The target was the protein with UniProt accession Q56419.

Target sequence: MEGRTLEEVQEEVFKRHGVLVPKKELEDLAKALEEAGLLLTEKVEARLKEEEEKLKRERPMRLAGLSYPEGEREARAFLEAFRASYPGEGEEARVLLMPHLEPSRVPEVYGAALAALEKTPPPERIYLVGVAHRPLKEKAAALPVPFQTPFGPALPDLPALQALDALLPFELFNTPLAFREEHSLELPLFFLKGRFPEARVLPLLVARRSPELGEALKVVLRDFPGLLVLAVDLSHVGPRFGDTPLTRTLAEEARRRDLGFLERLAEGEPEAALAFLGANPTRIDGVEVVASLLPLLRERKGKVLAHRLDLEAPTLSAVGAGTLVL

Starting minibinder sequence: GDLIERLEELAEEVIRYLKEHGEEELAREIEEQIKDIIEALKSGDTESAIEILTELAETIARVLHRLGAPEELVQKVAWLIYDVARALGMSPEQIYEFAKRFARAIER

The predicted pose of the binder on its target:
């Protein structure tokens, strides 16, 4: 009964069914529905509070059996299959850019990330920076709890997270529910934990550009060395993203945009990479992450190992994914 | 109020673990240091409370590492110490250095 008066409801019932329902009966019904809605709201709120409290202790797997296998043995075979899908060799990464797109859609891009990890000395910790797909109370957030994986829990580097929180002008531990279904951390973490089972993790989300985060991370990384991972997808084009249907020309443009962006990052020129994208930051998933982390990306030269623009024929849309080492 | 309560929670968790593992003398020493922090706070001597907390935190970190404490306990203690440090009004620089010292003690 959105936006309708009781008189309008009464008239509609009479037109359709030939029955004039007294106004008092409609008022009683409206009151009962409002009371039922309040009870439902309270139940939903209590459930969300319960979920939030659970997330303060651990973050369970959400995509096991969907995006990757649930069992450890099968999960290791899955990793080896993905590595095999990329025939090239990796290079050592101090910074790794990798996707968070569904792994089966871009297997060689994840395989390239695995190849880079093979060349990378096992870090004490991994700074895993994803894209918040749910609102955060602040520009960025962390969830300092174990993230479950088929390879065991990925333990948080709590002292490094606390050091980071101390340097920020906002509370870093601010939105646990935003992590509940956040695939931009879970999907890359599967690959990272499989290769570095002893590394602790700083699971970070960026919702909006935060220069403060990049400056604080530069300080923290100096005292708490580790692997920095940008878990970001690239171009988003087509109707699924509020755009015109994908054409061959638009796909070629998206691919050129992705590669131009990655190549400028590989030259150690993150500001030039952002400027290259122009005024359309919503077209690349990872723009806010890169824009936040400029101090960590400047003057770091590297190599683009892989790229794919993954075509979604049913939706006439596409998503770009790449692997970059710096 | 909340500060003293959190200090008592820290004491309970660490002291219980230490006694269960035969470290009764160390448990007594830590209990006394926590009492000293509370006394300093009651007298308005925040500077002394911060100094004692800093030394206590490193001691707890090294002992939990030496005893092979479960990760769940190490994290709970790290949270309690961090919350106390913030409640004491330690500056961002003090908290940063505190976290760094705690991390180094836990790793050694």
């Amino acid at each position: 009964m959105e936006g309708r008066t009781l008189e309008e409801v009464q008239e509609e019932v009479f037109k359709r069914h030939g029955v004039l329902v007294p106004k008092k009966e409609l008022e009683d019904l409206a009151k009962a529905l409002e009371e039922a809605g309040l009870l439902l709201t309270e139940k939903v709120e209590a459930r969300l509070k319960e979920e939030e409290e659970k997330l303060k202790r651990e973050r369970p797997m959400r995509l096991a059996g969907l995006s990757y296998p649930e069992g450890e043995r099968e999960a290791r075979a899955f990793l080896e299959a993905f590595r095999a899908s990329y025939p090239g060799e990796g290079e050592e990464a101090r910074v790794l850019l990798m996707p968070h797109l569904e792994p089966s859609r871009v297997p060689e891009v994840y395989g390239a990330a695995l190849a880079a990890l093979e060349k990378t000395p096992p870090p004490e910790r991994i700074y895993l920076v994803g894209v918040a797909h749910r609102p955060l109370k602040e520009k960025a957030a962390a969830l300092p709890v174990p993230f479950q994986t088929p390879f065991g829990p990925a333990l948080p580097d709590l002292p490094a997270l606390q050091a980071l929180d101390a340097l920020l002008p906002f509370e870093l531990f601010n939105t646990p529910l935003a992590f509940r279904e956040e695939h931009s951390l879970e999907l890359p973490l599967f690959f990272l934990k499989g290769r570095f089972p002893e590394a602790r993790v700083l699971p970070l989300l960026v919702a909006r550009r935060s220069p403060e985060l990049g400056e604080a991370l530069k300080v923290v990384l100096r005292d708490f060395p580790g692997l920095l991972v940008l878990a970001v997808d690239l171009s988003h084009v087509g109707p699924r993203f509020g755009d015109t249907p994908l054409t061959r020309t638009l796909a070629e443009e998206a691919r050129r945009r992705d590669l131009g962006f990655l190549e400028r990052l590989a030259e150690g020129e993150p500001e030039a990479a952002l400027a290259f994208l122009g005024a359309n930051p919503t077209r690349i998933d990872g723009v806010e992450v890169v824009a936040s982390l400029l101090p960590l990306l400047r003057e770091r030269k590297g190599k683009v190992l892989a790229h794919r623009l993954d075509l979604e024929a049913p939706t006439l849309s596409a998503v770009g994914a790449g692997t970059l080492v710096l | 109020g909340d500060l003293i309560e959190r200090l008592e929670e820290l004491a309970e968790e660490v002291i219980r673990y230490l006694k269960e593992h035969g470290e009764e003398e160390l448990a007594r020493e830590i209990e006394e240091q926590i009492k000293d922090i509370i006394e300093a706070l009651k007298s308005g001597d925040t500077e002394s409370a911060i100094e004692i907390l800093t030394e206590l935190a490193e001691t707890i970190a090294r002992v939990l590492h030496r005893l092979g404490a479960p990760e769940e306990l190490v994290q709970k203690v790290a949270w309690l110490i961090y919350d106390v440090a913030r409640a004491l009004g330690m500056s961002p620089e003090q908290i940063y250095e505190f976290a760094k010292r705690f991390a180094r003690a836990i790793e050694r």

All structures and changes in binding were computed predictions, and none was confirmed by measurement.

## Candidate 1

Versus the starting design, substituting binder Tyr96 to His and Ala103 to Tyr gave far worse predicted binding. On helix 5, Tyr96 had rested against target Ala163, Leu167, Val219 and Val220 and hydrogen-bonded to Asp223 and the Val219 backbone, while Ala103 had met target Pro159 and Phe224. The candidate could not be placed reliably on the target. Histidine may have underfilled one site, or tyrosine crowded the other. The starting sequence remained the working design.

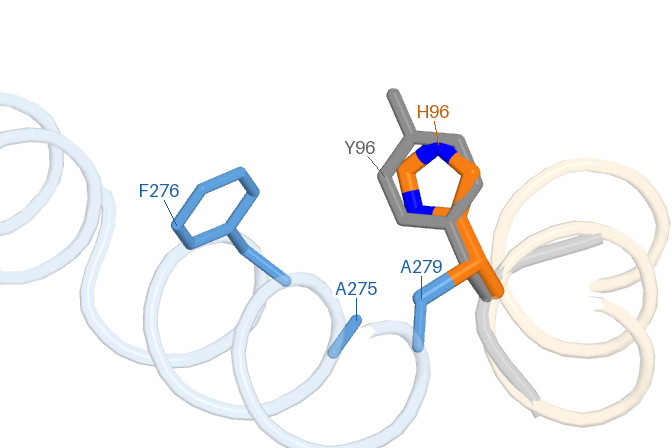
Tyr96 to His, with the old binder laid onto the new pose, the old side chain gray, the new one orange, and target Ala275, Phe276 and Ala279 blue. Dashes in these pictures mark polar contacts in a single prediction; only those that persist from model to model count as bonds in the text.

## Candidate 2

In terms of predicted binding, Gln75 to Ile with Lys100 to Leu was a large step backward. On helix 4, Ile75 kept contact with target Leu158 and added Pro156. On helix 5, Leu100 still touched target Asp223 and Phe224 but could not form lysine's salt bridge to Asp223. Binder Arg104 took up that pairing, while binder Tyr82 and Arg86 lost contacts around target Gln162 and Asp165. These losses may have outweighed the added packing.

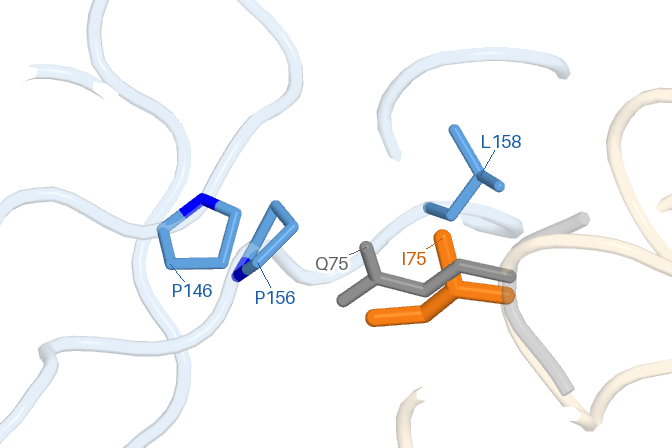
Gln75 to Ile, with target Pro146, Pro156 and Leu158.

## Candidate 3

Given Ala69 to Trp, Glu72 to Arg and Phe98 to Ile, the candidate was expected to fall short of the working design. These binder positions lay in a loop, helix 4 and helix 5, respectively. None touched the target consistently before or after, so the contacts did not explain the decline.

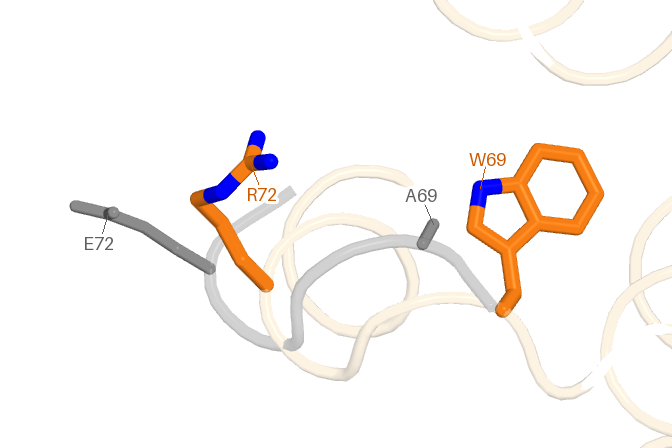
Ala69 to Trp and Glu72 to Arg, with no target residue close enough to draw.

## Candidate 4

The predicted effect of Lys76 to Tyr and Phe98 to Ile on binding was strongly positive. Neither position 76, on helix 4, nor position 98 had a lasting target contact in either form. Elsewhere, binder Arg104 gained a salt bridge to target Asp223, and binder Arg86 lost one to target Asp165. An indirect adjustment of the helices was possible, although neither substitution could be credited alone. Both entered the working design.

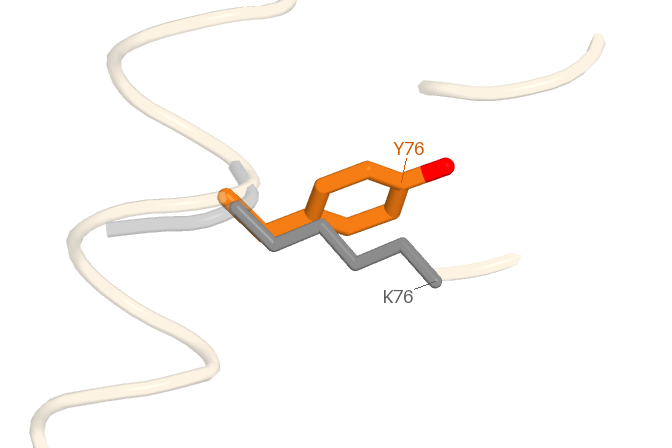
Lys76 to Tyr, with no target residue near enough to be shown.

## Candidate 5

Ala78 to Tyr with Tyr82 to Asn, both on helix 4, produced what was predicted to be a worse binder. Tyr78 reached target Pro159, but its backbone no longer hydrogen-bonded to target Gln162. The shorter Asn82 bonded to Gln162 and lost contact with target Asp165. Although new polar contacts formed elsewhere, binder Trp79 left target Pro144 and Phe173, and binder Arg86 lost its salt bridge to target Glu171. Redistributing the bulk may have unseated the helix.

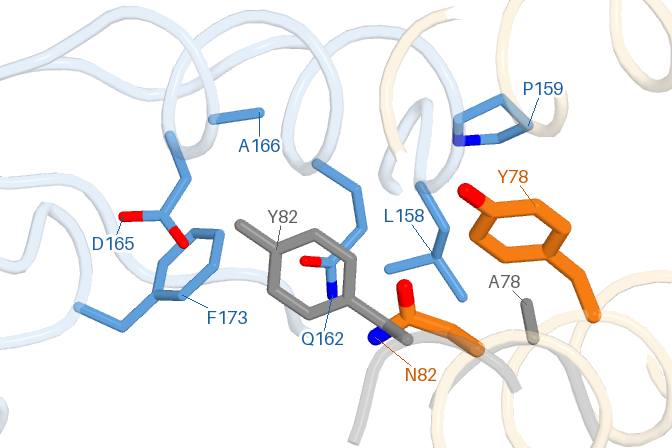
Tyr82 to Asn and Ala78 to Tyr, with target Leu158, Pro159, Gln162 and Asp165.

## Candidate 6

For Tyr76 to Lys and Tyr82 to Met, the computed binding verdict was strongly unfavorable. Lys76 made no persistent target contact. Met82 still touched target Gln162 but, lacking tyrosine's hydroxyl, lost the hydrogen bonds to the Gln162 backbone and Asp165. Binder Ala78 and Arg86 also lost contacts. This again suggested a role for Tyr82, although the reversion at position 76 may have contributed.

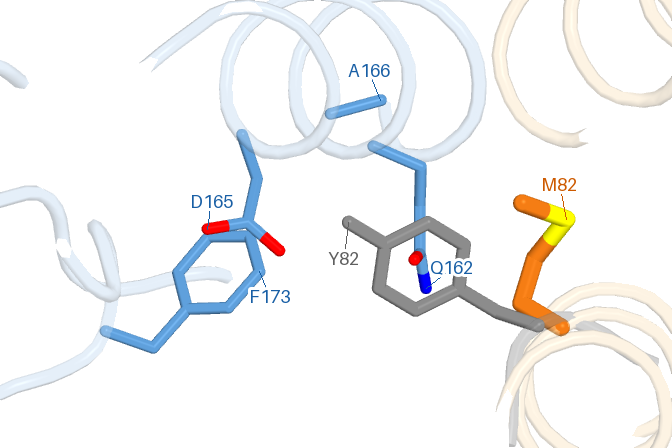
Tyr82 to Met, with target Gln162, Asp165, Ala166 and Phe173.

## Candidate 7

Versus the working design, the candidate carrying Tyr76 to Lys and Glu107 to Trp was predicted to bind better. Near the end of helix 5, Glu107 had formed salt bridges with target Arg125 and Arg200 but also lay close to the like charge of target Glu124. Trp107 instead lay against target Pro159 and Arg200 and hydrogen-bonded to Asp157. Binder Glu71, Tyr96 and Phe102 gained contacts with target Arg200, Phe224 and Pro159, respectively, while position 76 remained uninvolved. Relief of repulsion and added packing were both plausible causes, and both substitutions were carried forward.

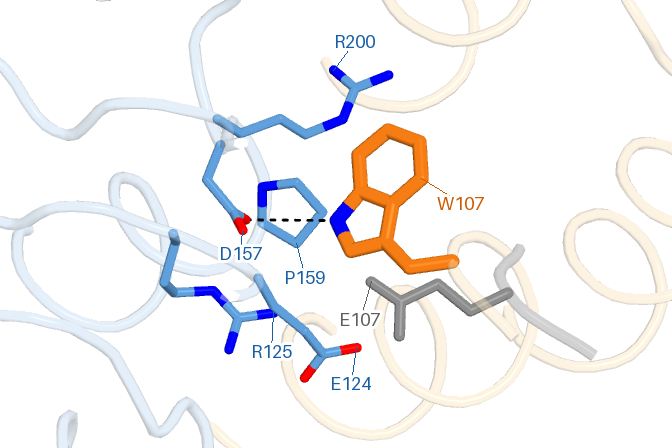
Glu107 to Trp, with target Glu124, Arg125, Asp157, Pro159 and Arg200.

## Candidate 8

In terms of modelled binding, Asp83 to Tyr with Trp107 to Glu was a step backward. Position 83, on helix 4, had no stable target partner with either side chain. Glu107 paired with target Arg125 but gave up the tryptophan's packing and sat near the acidic target residues Glu124 and Asp157, which probably repelled it. Binder Tyr96 also lost contact with target Phe224.

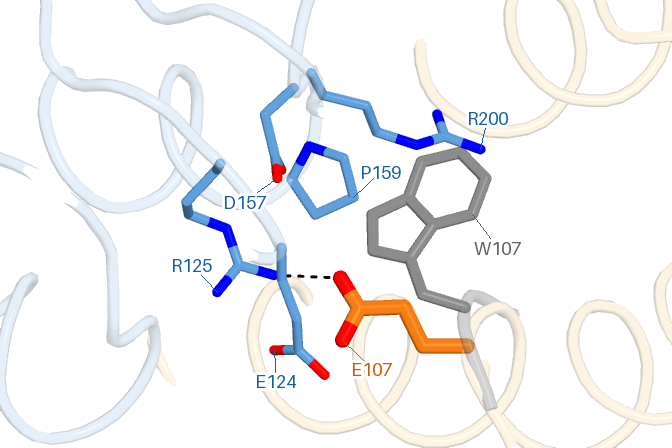
Trp107 to Glu, with target Glu124, Arg125, Asp157, Pro159 and Arg200.

## Candidate 9

Given Ile95 to Phe and Trp107 to Glu, binding was expected to fall far short of the working design's. On helix 5, Phe95 touched only target Ala166, as isoleucine had, and Glu107 held no consistent contact. Binder Tyr82 gained target Phe173 but lost its bond to the Gln162 backbone, while binder Arg86 and Lys100 parted from target Glu171 and Phe224, respectively. The bulkier ring may have disturbed the fit, compounding the change at position 107.

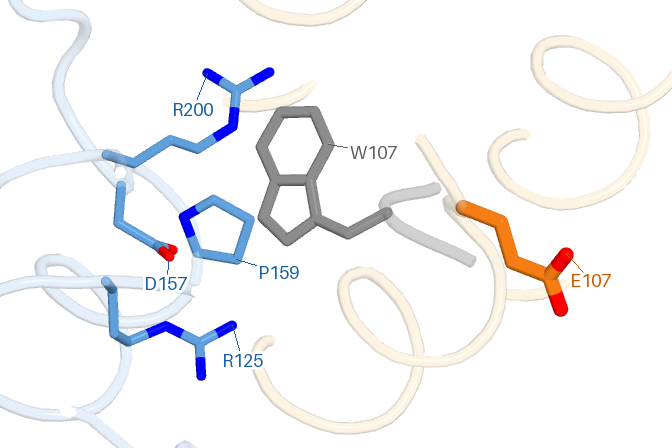
Trp107 to Glu, with target Arg125, Asp157, Pro159 and Arg200.

## Candidate 10

The computed effect of Ile95 to Leu and Trp107 to Glu on binding was negative. The differently branched Leu95 only grazed target Ala166. Glu107 formed salt bridges with target Arg125 and Arg200 but again approached Glu124 and Asp157. Looser packing, repulsion or both could have accounted for the decline.

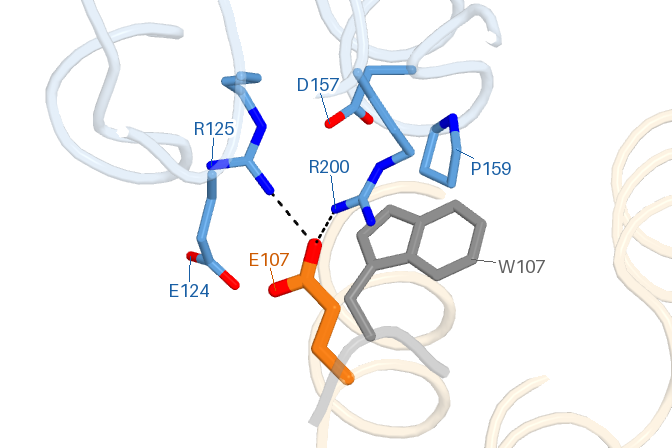
Trp107 to Glu, shown among target Glu124, Arg125, Asp157, Pro159 and Arg200.

## Candidate 11

Arg86 to Lys, Glu93 to Arg and Trp107 to Glu yielded a binder predicted to be slightly worse. On helix 4, Lys86 paired with target Asp165 in place of Glu171, while position 93, on helix 5, still had no regular target contact. Glu107 bridged to target Arg125 and Arg200 but lay against Glu124. Preserving a positive charge at position 86 may have limited the cost.

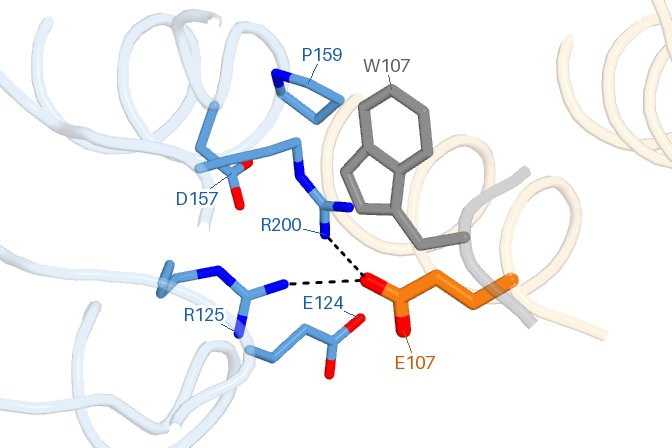
Trp107 to Glu, alongside target Glu124, Arg125, Asp157, Pro159 and Arg200.

## Candidate 12

For Asp83 to Met and Trp107 to Glu, the predicted binding verdict was unfavorable. Met83, like the aspartate, made no sustained target contact. Glu107 again combined salt bridges with proximity to target Glu124 and Asp157, and binder Glu71, Tyr82 and Tyr96 lost interactions. The recurring declines implicated glutamate at position 107, although it was never introduced alone. The working design retained Trp107.

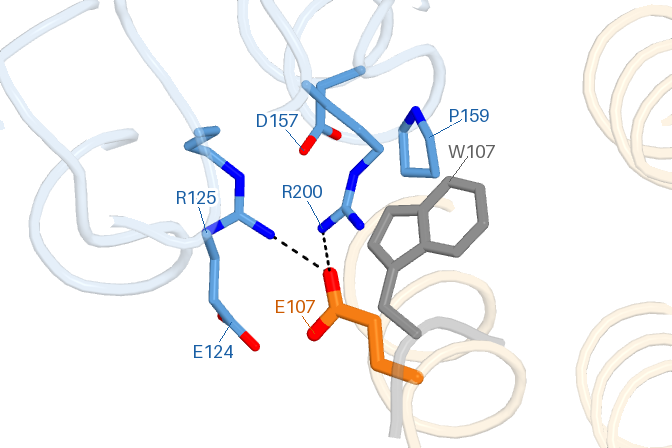
Trp107 to Glu, drawn with target Glu124, Arg125, Asp157, Pro159 and Arg200.

## Candidate 13

Versus the working design, the combination of Gln75 to Met, Ala99 to Ser, Ala103 to Ser and Trp107 to Ser was predicted to bind better. Met75 kept target Leu158 and added Pro156, a nonpolar surface suited to methionine. Ser99 preserved alanine's contact with target Ala163, as Ser103 did with target Pro159 and Phe224. Ser107 lost the tryptophan's contacts and merely brushed target Glu124, suggesting that avoiding a negative charge mattered more here than supplying a large ring. Individual contributions could not be separated, and all four substitutions were carried forward.

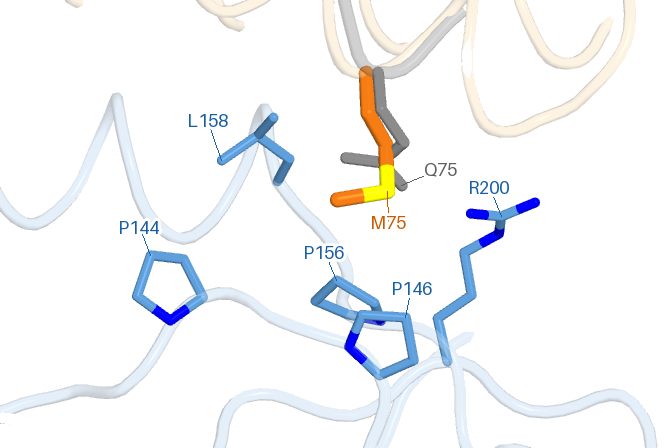
Gln75 to Met, with target Pro144, Pro146, Pro156, Leu158 and Arg200.

## Candidate 14

In terms of predicted binding, Ala78 to Asp, Trp79 to Tyr and Ser99 to Leu were a step backward. Asp78 hydrogen-bonded to target Gln162 but placed a charge against the nonpolar Leu158 and Pro159. Tyr79 kept target Leu158 and bonded to the Pro144 backbone, but lost tryptophan's packing against Pro144 and Phe173. Leu99 extended to target Pro159 and Gln162, and binder Lys100 lost its salt bridge to target Asp223. Partial burial of a charge and reduced aromatic coverage may have outweighed the new contacts. The substitutions were not retained.

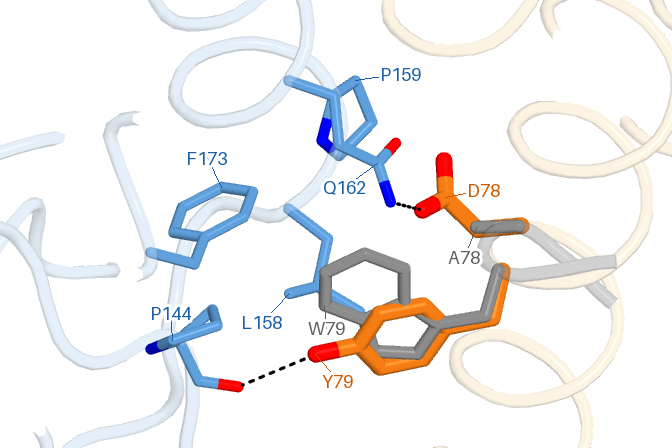
Trp79 to Tyr and Ala78 to Asp, with target Pro144, Leu158, Pro159, Gln162 and Phe173.

## The resulting design and the target's preferences

Candidate 13 was the best overall, with a confidently modelled interface and far better predicted binding than the start. Its net substitutions were Gln75 to Met, Phe98 to Ile, Ala99 to Ser, Ala103 to Ser and Glu107 to Ser.

Final sequence: GDLIERLEELAEEVIRYLKEHGEEELAREIEEQIKDIIEALKSGDTESAIEILTELAETIARVLHRLGAPEELVMKVAWLIYDVARALGMSPEQIYEISKRFSRAISR

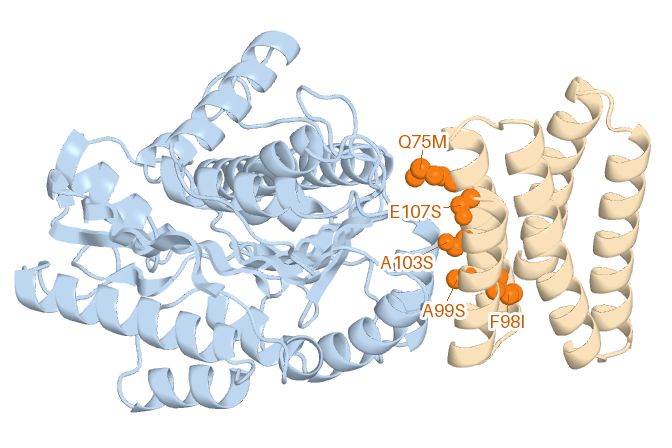
The whole final complex, with the target pale blue, the binder pale orange and side chains differing from the start as orange spheres.

The predictions favored an interface carried by binder helices 4 and 5 and built around aromatic residues. Trp79 covered target Pro144, Leu158 and Phe173, and Tyr82 hydrogen-bonded to target Gln162 and Asp165. Tyr96 combined packing around target Leu167, Val219 and Val220 with a hydrogen bond to Asp223. Around them, the favored design had nonpolar side chains at positions 75, 95 and 102 and small ones at 78, 99 and 103. Complementary charges paired binder Glu71 with target Arg200, binder Arg86 with target Glu171, and binder Lys100 and Arg104 with target Asp223. Position 107 fared best uncharged, whether large or small, while Ile98 accompanied a large gain without a steady contact to explain it.

Because substitutions always came in groups, the features to avoid remained inferences. The predictions disfavored designs that replaced the central aromatics, Ile95 or Lys100, put bulk or charge at the small positions, or returned glutamate to position 107 beside target Glu124 and Asp157.